A lone tryptophan, set in a helix, marked a patch of helices, strands and loops on the target, a glutaredoxin family protein from Planctomycetota. The binder was a nanobody of 125 residues. All structures and effects described here came from computational prediction, and none was confirmed by experiment.

Target sequence: MLGFGRSAGRQVEVFSREGCHLCEEVLATLARYRRRHRLEITVHDINSNPVWLENYHDKIPVVRIDGRDRFFGQVDEVLLRRVLDPGS

Starting nanobody: QVQLVESGGGSVQAGGSLRLSCAASGSIFSVYNMGWFRQAPGKEREGVAALHTRSGIKYYANSVKGRFTVSLDNAKNTVYLQMNSLKPEDTALYYCAAWSTNSFSLNPRRDEAYWGQGTQVTVSA

Co-folded model of the target and the binder:
Amino acid sequence: MLGFGRSAGRQVEVFSREGCHLCEEVLATLARYRRRHRLEITVHDINSNPVWLENYHDKIPVVRIDGRDRFFGQVDEVLLRRVLDPGS
Amino acid sequence: QVQLVESGGGSVQAGGSLRLSCAASGSIFSVYNMGWFRQAPGKEREGVAALHTRSGIKYYANSVKGRFTVSLDNAKNTVYLQMNSLKPEDTALYYCAAWSTNSFSLNPRRDEAYWGQGTQVTVSA
């Protein structure tokens, strides 16, 4: 059963690989916003897809929000909050 | 110390759906990940889908993205695998797993894990 109510949650995808400490930090940061902003967070291992490996190997973690790549390497929480809640 | 009880396996025709359940009990406070693995005859066991129990972060194998959904009912300590648009190549013995390593990876060879007995999923053309 997926979510109920007005709107589906925000789709967040994190491009990562095993052993990436910066990726783990970004995931921990995103997890803190999950409930308030109804984030649906999915992790992609770039080693599992040759296109992702080619495009992202030197840029991970890459954070894609609602289909757009928004952050590379780290997440600035001020900017994150603006992306997730621009009208407040 | 962790017991896993699986249910929901069976036979369906291609295009069909199944929902697997895995209830966890015992020393579950040390479990950080729960998920599903599968093994077809003659193939290595592969990760299918998992989630991190504290954060809700989900992982999927590329072959099942868009078709399978993993979810957790915290009140029942039960993880589910909703399998839609099933294909003959999804035929396999499906295992529930639970593990304590705080890892964001579907690589079971790196983790200590508790395993269920497995439930057969058979998808006919």
């Amino acid at each position: 059963m997926l979510g109920f109510g007005r709107s589906a949650g925000r789709q967040v995808e994190v491009f990562s690989r095993e052993g990436c400490h910066l990726c783990e930090e970004v995931l921990a940061t995103l997890a803190r916003y999950r409930r308030r902003h109804r984030l649906e967070i999915t992790v992609h291992d770039i080693n599992s897809n040759p296109v992702w490996l080619e495009n992202y190997h030197d840029k991970i973690p890459v954070v894609r929000i609602d289909g757009r790549d928004r952050f590379f390497g780290q997440v600035d929480e001020v900017l994150l909050r603006r992306v997730l809640d621009p009208g407040s | 110390q962790v017991q896993l009880v699986e249910s929901g396996g069976g036979s369906v025709q291609a295009g069909g759906s199944l929902r697997l359940s895995c209830a966890a009990s015992g020393s579950i406070f040390s479990v950080y990940n729960m998920g599903w693995f599968r093994q077809a005859p003659g193939k290595e066991r592969e990760g299918v889908a998992a989630l991190h129990t504290r954060s809700g972060i989900k992982y999927y194998a590329n072959s099942v993205k868009g078709r399978f959904t993993v979810s957790l009912d915290n009140a029942k300590n039960t993880v589910y695998l909703q399998m839609n648009s099933l294909k003959p190549e999804d035929t396999a013995l499906y295992y529930c797993a639970a593990w304590s390593t705080n890892s964001f990876s579907l690589n079971p060879r790196r983790d200590e894990a508790y395993w269920g007995q497995g439930t057969q999923v058979t998808v006919s053309a």

Residues are numbered sequentially along each chain, with no antibody numbering scheme. Every change was made in the nanobody, and each mutant was built on the current lead and compared with it. The first lead was the starting sequence, which had no dependable placement on the target.

F104K, in CDR3, gave a poorer predicted binder. It traded an aromatic ring for a flexible, positively charged side chain. Neither version settled on the target, so there were no contacts to explain the difference.

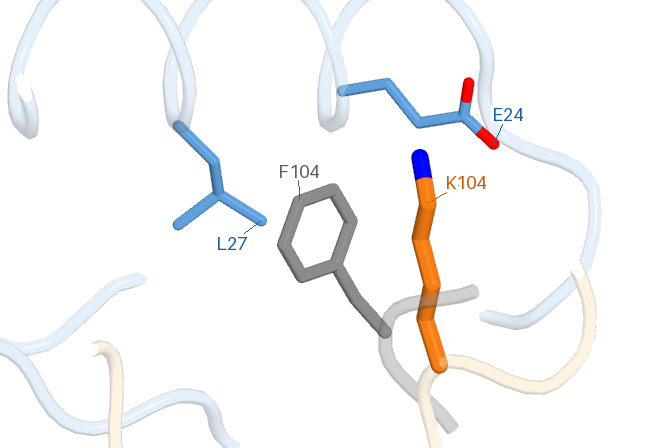
F104K is shown near target E24 and L27, with the old side chain gray, the new one orange and target residues blue, as in all the close-ups. Dashes in these pictures mark polar contacts in a single prediction; the text counts only contacts that most of the models share.

The CDR2 pair I57M/Y59H was predicted to be harmful. A branched hydrocarbon became a more flexible methionine, and a tyrosine became a smaller, more polar ring. The binding mode remained uncertain, and the loss could not be assigned to either change.

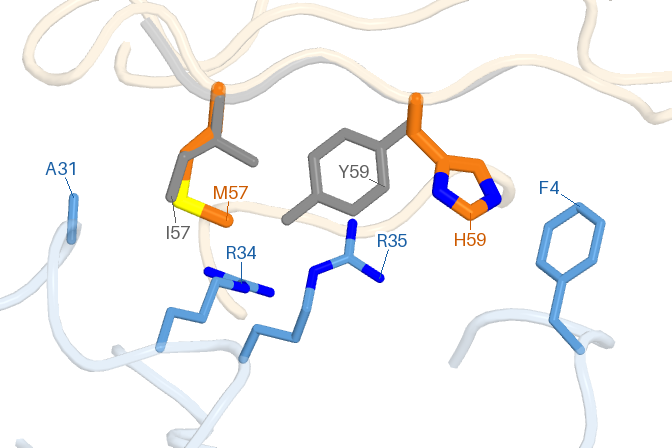
I57M/Y59H is shown with target F4, A31, R34 and R35, the old binder laid onto the new pose.

With F104R/N107D, the modelled interaction got weaker. These changes put opposite charges into CDR3, but the nanobody still found no reliable position from which to read their effects.

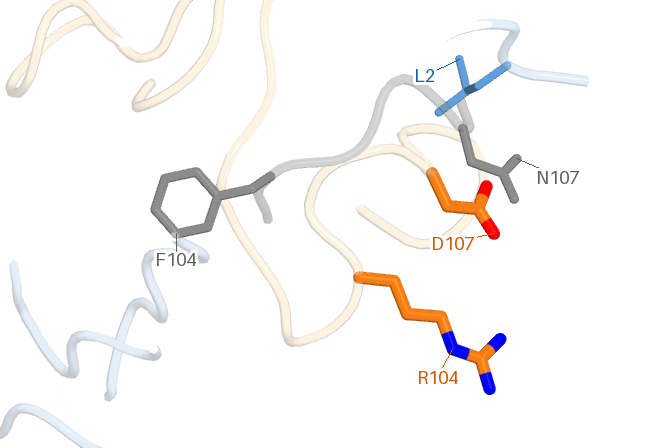
F104R/N107D is shown near target L2, the old binder laid onto the new pose.

Predicted affinity decreased with Y59L/F104P. The pair removed an aromatic ring from each of CDR2 and CDR3, and proline would also have restricted the backbone. Again no trustworthy complex emerged, and the starting sequence remained the lead.

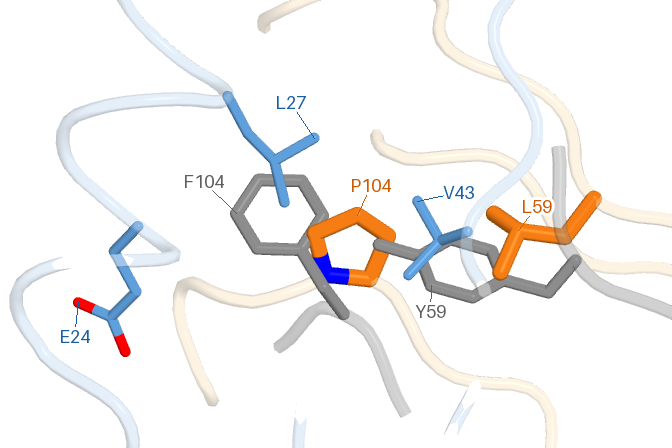
Y59L/F104P is shown with target E24, L27 and V43.

G56L, in CDR2, produced a better predicted binder and became the current lead. The nanobody now took up a defined position, with the new leucine resting against R34 on a target helix. Arginine has a hydrocarbon stem beneath its charged tip, and leucine probably offered it a surface that glycine could not. In this complex, the backbone of binder S55 hydrogen-bonded to the same arginine, binder I57 lay against target L27 and I41, and binder F104 covered target L27 and A28.

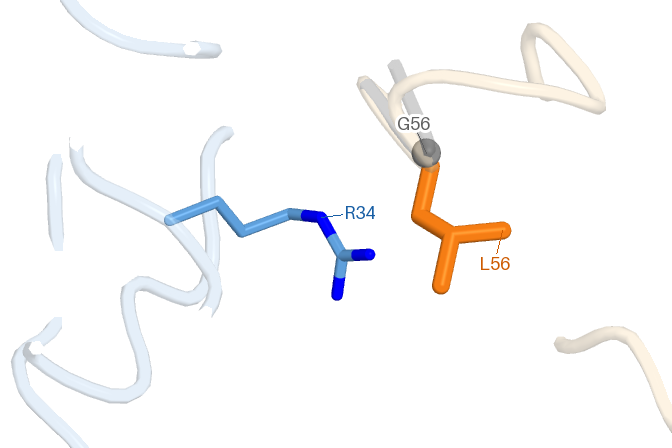
G56L is shown beside target R34.

F104W left predicted affinity about the same. The phenylalanine had touched target L27 and A28, whereas the larger tryptophan touched E24 and L27. This face of the helix apparently accepted a bigger ring without rewarding it, and the lead kept its phenylalanine.

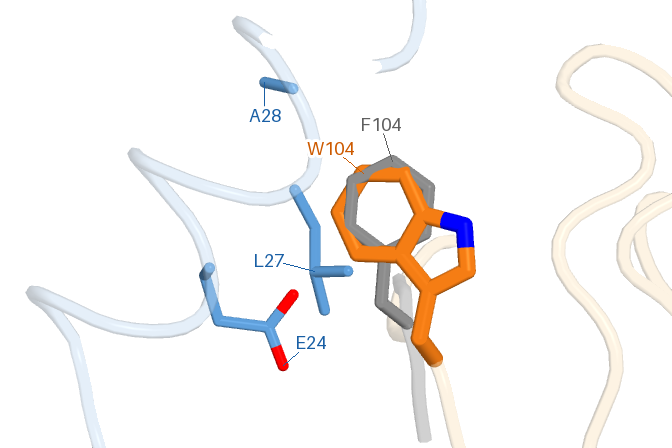
F104W is shown against target E24, L27 and A28.

S55D/I57P made the modelled interaction much weaker. The defined binding mode disappeared, along with the backbone hydrogen bond from binder S55 to target R34 and the packing of binder I57 on target L27 and I41. An aspartate near an arginine might look attractive, but the existing bond came from the main chain. Proline may have distorted the loop, although the two changes were not separated.

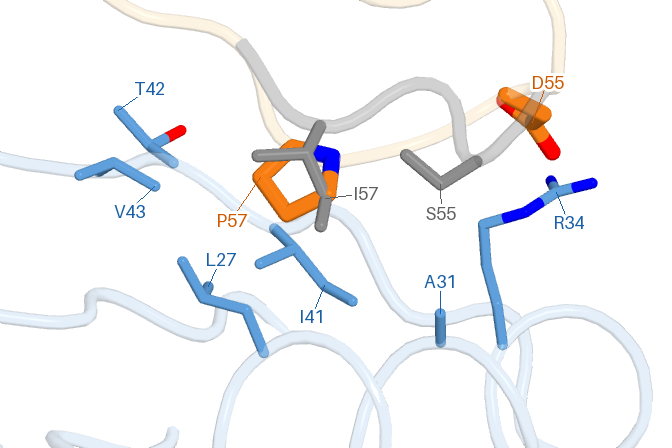
S55D/I57P is laid onto the earlier design's pose, with target L27, A31, R34, I41, T42 and V43.

Predicted affinity increased greatly with F104Y/N107R, and this mutant became the current lead. Binder Y104 kept the contacts with target L27 and A28, and it also met E24, both by packing and through a hydrogen bond from its own backbone. Binder N107 had only grazed target E18, but the longer, positive arginine formed a salt bridge with that loop glutamate.

The interface shifted elsewhere too. Binder S103 and the backbone of S105 gained hydrogen bonds to target E24, and framework N62 gained one to target S48. Binder Y59 and Y60 lost their packing on target V43 and T42, respectively. The gain plausibly came from CDR3 engaging the two glutamates, but neither change could be credited alone.

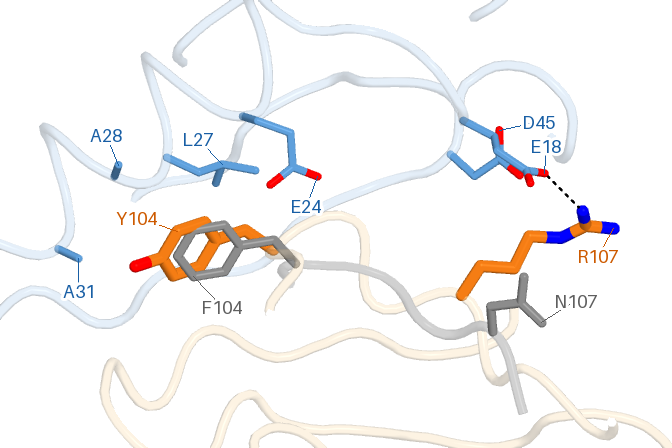
F104Y/N107R is shown with target E18, E24, L27, A28, A31 and D45.

L106D, in CDR3, was a far poorer predicted binder. Leucine had rested on V43 in a target strand, while aspartate found no lasting partner. Binder I57 also left V43, and binder S103 and Y104 lost their hydrogen bonds to target E24, though binder Y59 regained V43. A carboxylate was probably ill suited to a spot beside a valine and among acidic target residues, and it seemed to unsettle its neighbours.

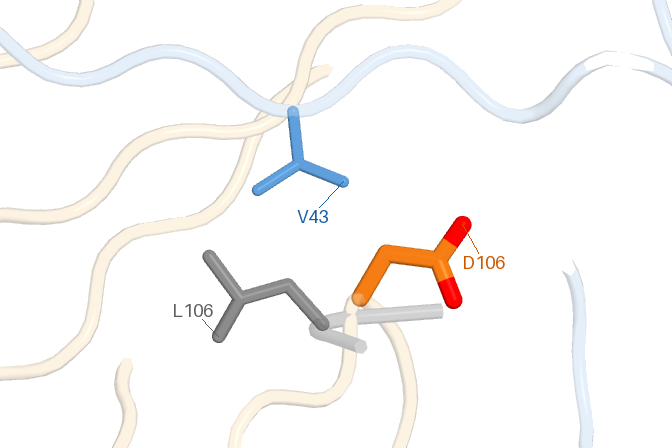
L106D is shown near target V43.

The CDR2 change I57V was predicted to be harmless, but brought no gain and was not kept. Valine reached the same target residues as isoleucine, L27, I41 and V43, so a slightly shorter branched side chain apparently sufficed for this hydrophobic patch between helix and strand. Binder L106 slipped off target V43 at no evident cost, suggesting that this contact alone did not explain the L106D result.

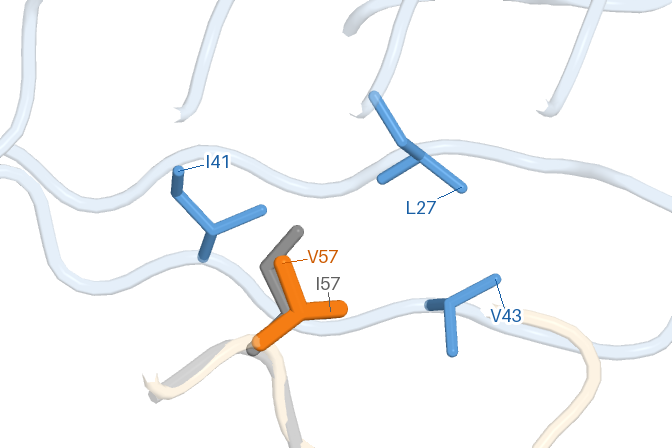
I57V is shown against target L27, I41 and V43.

Y104G/R109S sharply decreased predicted affinity, and the complex no longer had a dependable arrangement. Binder R109 had made no persistent contact, whereas Y104 had lain across target E24, L27 and A28. Removing the ring and loosening the backbone with glycine was the likelier cause, though an indirect role for R109 could not be excluded.

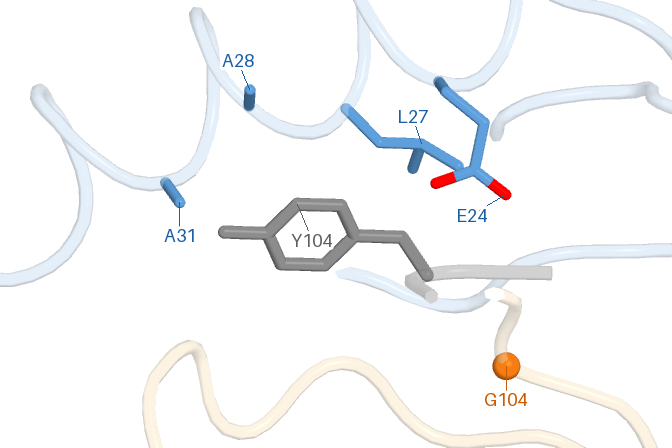
Y104G is laid onto the earlier design's pose, with target E24, L27, A28 and A31.

For L56E/Y104M, the modelled interaction was much weaker. Binder E56 only brushed target R34 and I41, giving up leucine's packing on the arginine without forming a salt bridge. Binder M104 kept the backbone hydrogen bond to target E24 and the contacts with L27 and A28, but no longer packed on E24. Binder Y59 returned to target V43. Poorer packing at either changed position could have contributed.

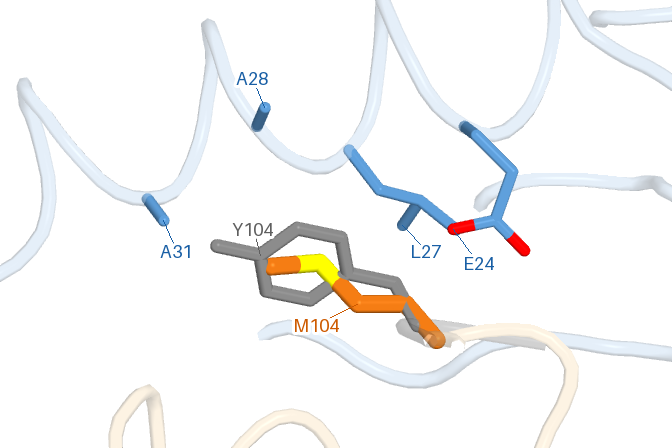
Y104M is shown with target E24, L27, A28 and A31.

I57V/Y104M was predicted to be very harmful. The nanobody lost its settled position, so neither new side chain had contacts that could be trusted. Because I57V alone had been tolerated, suspicion fell on the methionine, perhaps aggravated by the smaller valine. A flexible chain seemed a poor substitute for a flat ring against the target helix.

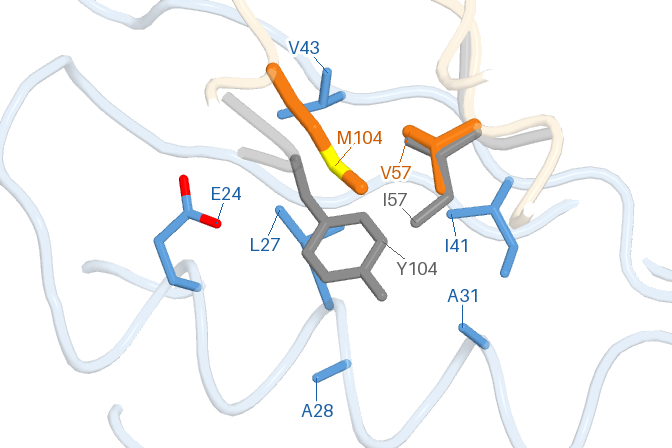
I57V/Y104M is laid onto the earlier design's pose, with target E24, L27, A28, A31, I41 and V43.

I57F lowered predicted affinity by a large margin. Phenylalanine retained the contacts with target L27, I41 and V43 and reached L30 and A31 as well, so the contacts alone did not explain the loss. The ring may have been too bulky or the wrong shape for a space that suited isoleucine and valine. Touching more of the target did not mean fitting it better.

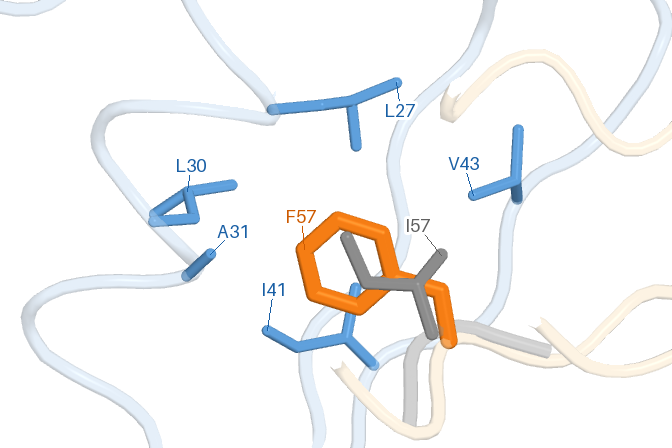
I57F is shown among target L27, L30, A31, I41 and V43.

A far poorer predicted binder came from I57T/R109Y, which had no reliable binding mode. Threonine is close to valine in shape, but it would bring a hydroxyl to the hydrophobic patch of target L27, I41 and V43. That was a plausible cause, since binder R109 had no regular partner on the target, but the tyrosine's effect was not tested separately.

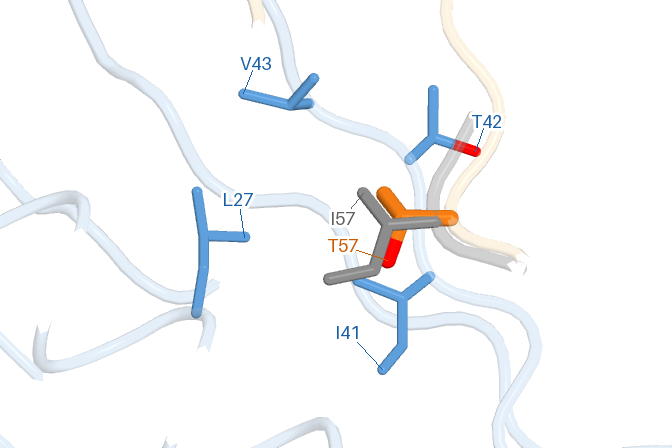
I57T is laid onto the earlier design's pose, with target L27, I41, T42 and V43.

The modelled interaction weakened greatly with S103W/Y104F. Binder W103 lost the serine's hydrogen bond to target E24 and made no stable contact in exchange. Binder F104 still lay on target E24 and L27, but lost A28 and its backbone hydrogen bond. The bonds from binder S105 to target E24 and from binder N62 to target S48 also vanished, and Y59 replaced L106 on target V43. The polar grip on E24 had come apart, though either change could have been responsible.

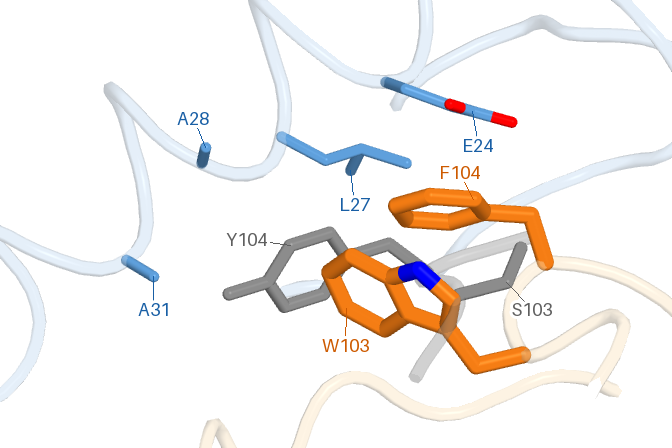
S103W/Y104F is shown with target E24, L27, A28 and A31.

Y59W/R107K made little difference to predicted affinity, and the lead stood. Binder W59 packed on target V43, where tyrosine had only skimmed V43 and D45. Binder K107 formed a salt bridge with target D45 in place of arginine's bridge with E18. A positive side chain here could apparently use either acid, although opposing effects of the two changes might have cancelled.

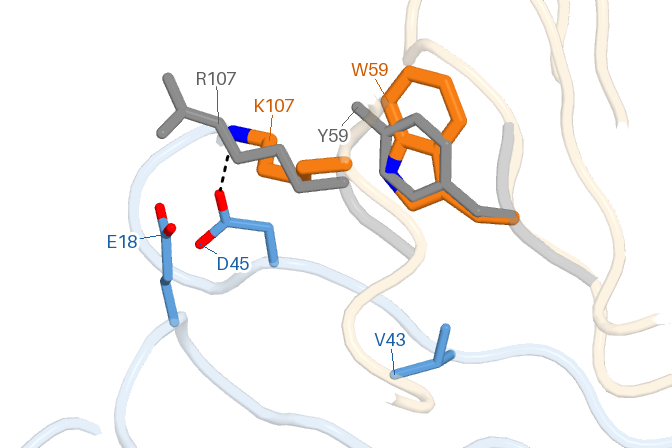
Y59W/R107K is shown with target E18, V43 and D45.

I57V/Y59A was neither a better nor a poorer predicted binder, and was not carried forward. Binder V57 again covered target L27, I41 and V43, while A59 made only glancing contact with V43. Binder Y60 regained target T42, and binder S105 lost its backbone bond to target E24. With valine already tolerated alone, the ring at position 59 appeared dispensable.

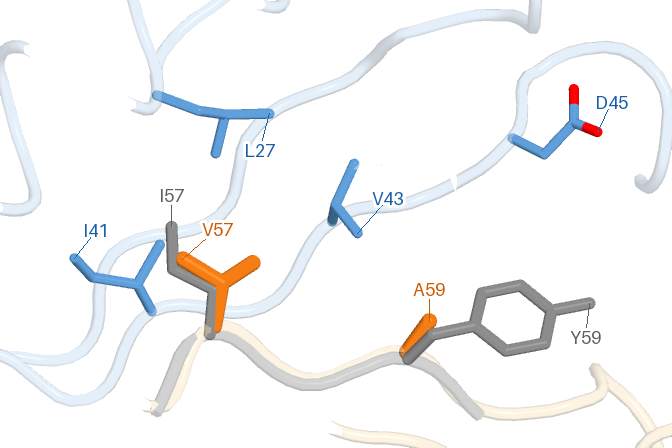
I57V/Y59A is shown with target L27, I41, V43 and D45.

L56Y/E112V was predicted to be helpful and became the current lead. Binder Y56 packed on target R34 as leucine had, and an aromatic face can suit both the stem and the flat charged group of arginine. Position 112, in CDR3, had no consistent target contact before or after, though removing its negative charge may have helped indirectly. Binder R110 gained a salt bridge with target E18, while binder K58 lost one with target E40. The benefit could not be divided between the changes.

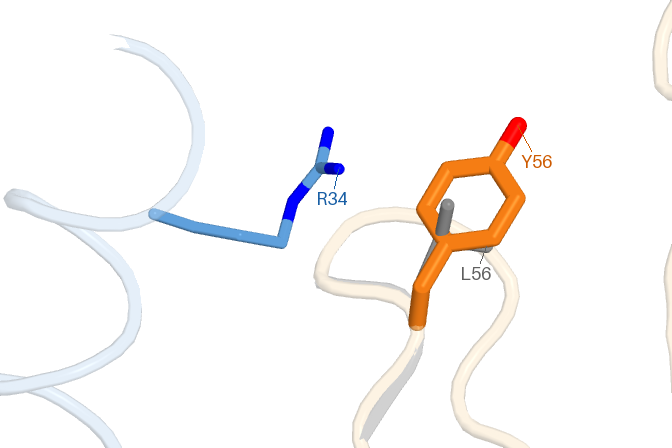
L56Y is shown beside target R34.

This mutant was the best design overall. It differed from the start by G56Y/F104Y/N107R/E112V and was a far better predicted binder, with a confidently modelled interface.

Final nanobody: QVQLVESGGGSVQAGGSLRLSCAASGSIFSVYNMGWFRQAPGKEREGVAALHTRSYIKYYANSVKGRFTVSLDNAKNTVYLQMNSLKPEDTALYYCAAWSTNSYSLRPRRDVAYWGQGTQVTVSA

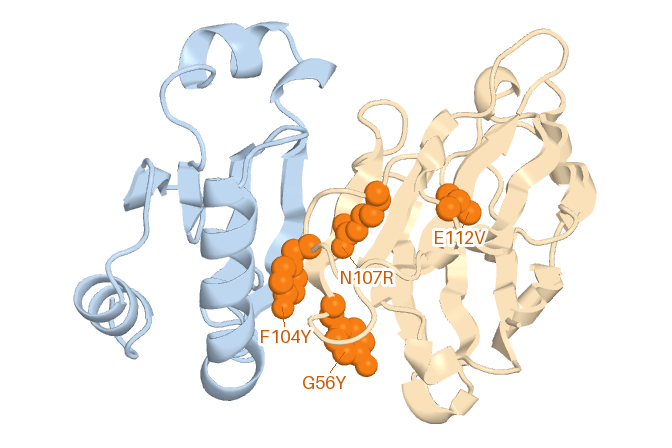
The whole final complex is shown with the target pale blue, the binder pale orange and the side chains that differ from the start as orange spheres.

In CDR2, the predictions favored leucine or tyrosine at 56 against target R34, and a compact, branched hydrocarbon at 57 against target L27, I41 and V43. Main-chain bonds supported these contacts, from binder S55 to target R34 and from binder K58 to the backbone of target I41 and V43. Framework N62 and K65 added hydrogen bonds to target S48 and H44, respectively, while position 59 seemed permissive.

In CDR3, they favored an aromatic ring at 104 over target L27 and A28, with serine at 103 and the backbone of 104 and 105 bonding to target E24. They also favored leucine over aspartate at 106, which finally rested on target E18, and positive side chains near that glutamate, supplied by R107 and, in the final complex, R110.

The clearest things to avoid were phenylalanine at 57 and aspartate at 106, each predicted to be very harmful on its own. Evidence from paired changes also argued, less firmly, against proline or threonine at 57, acids at 55 or 56, a bulky residue at 103, and giving up the ring at 104.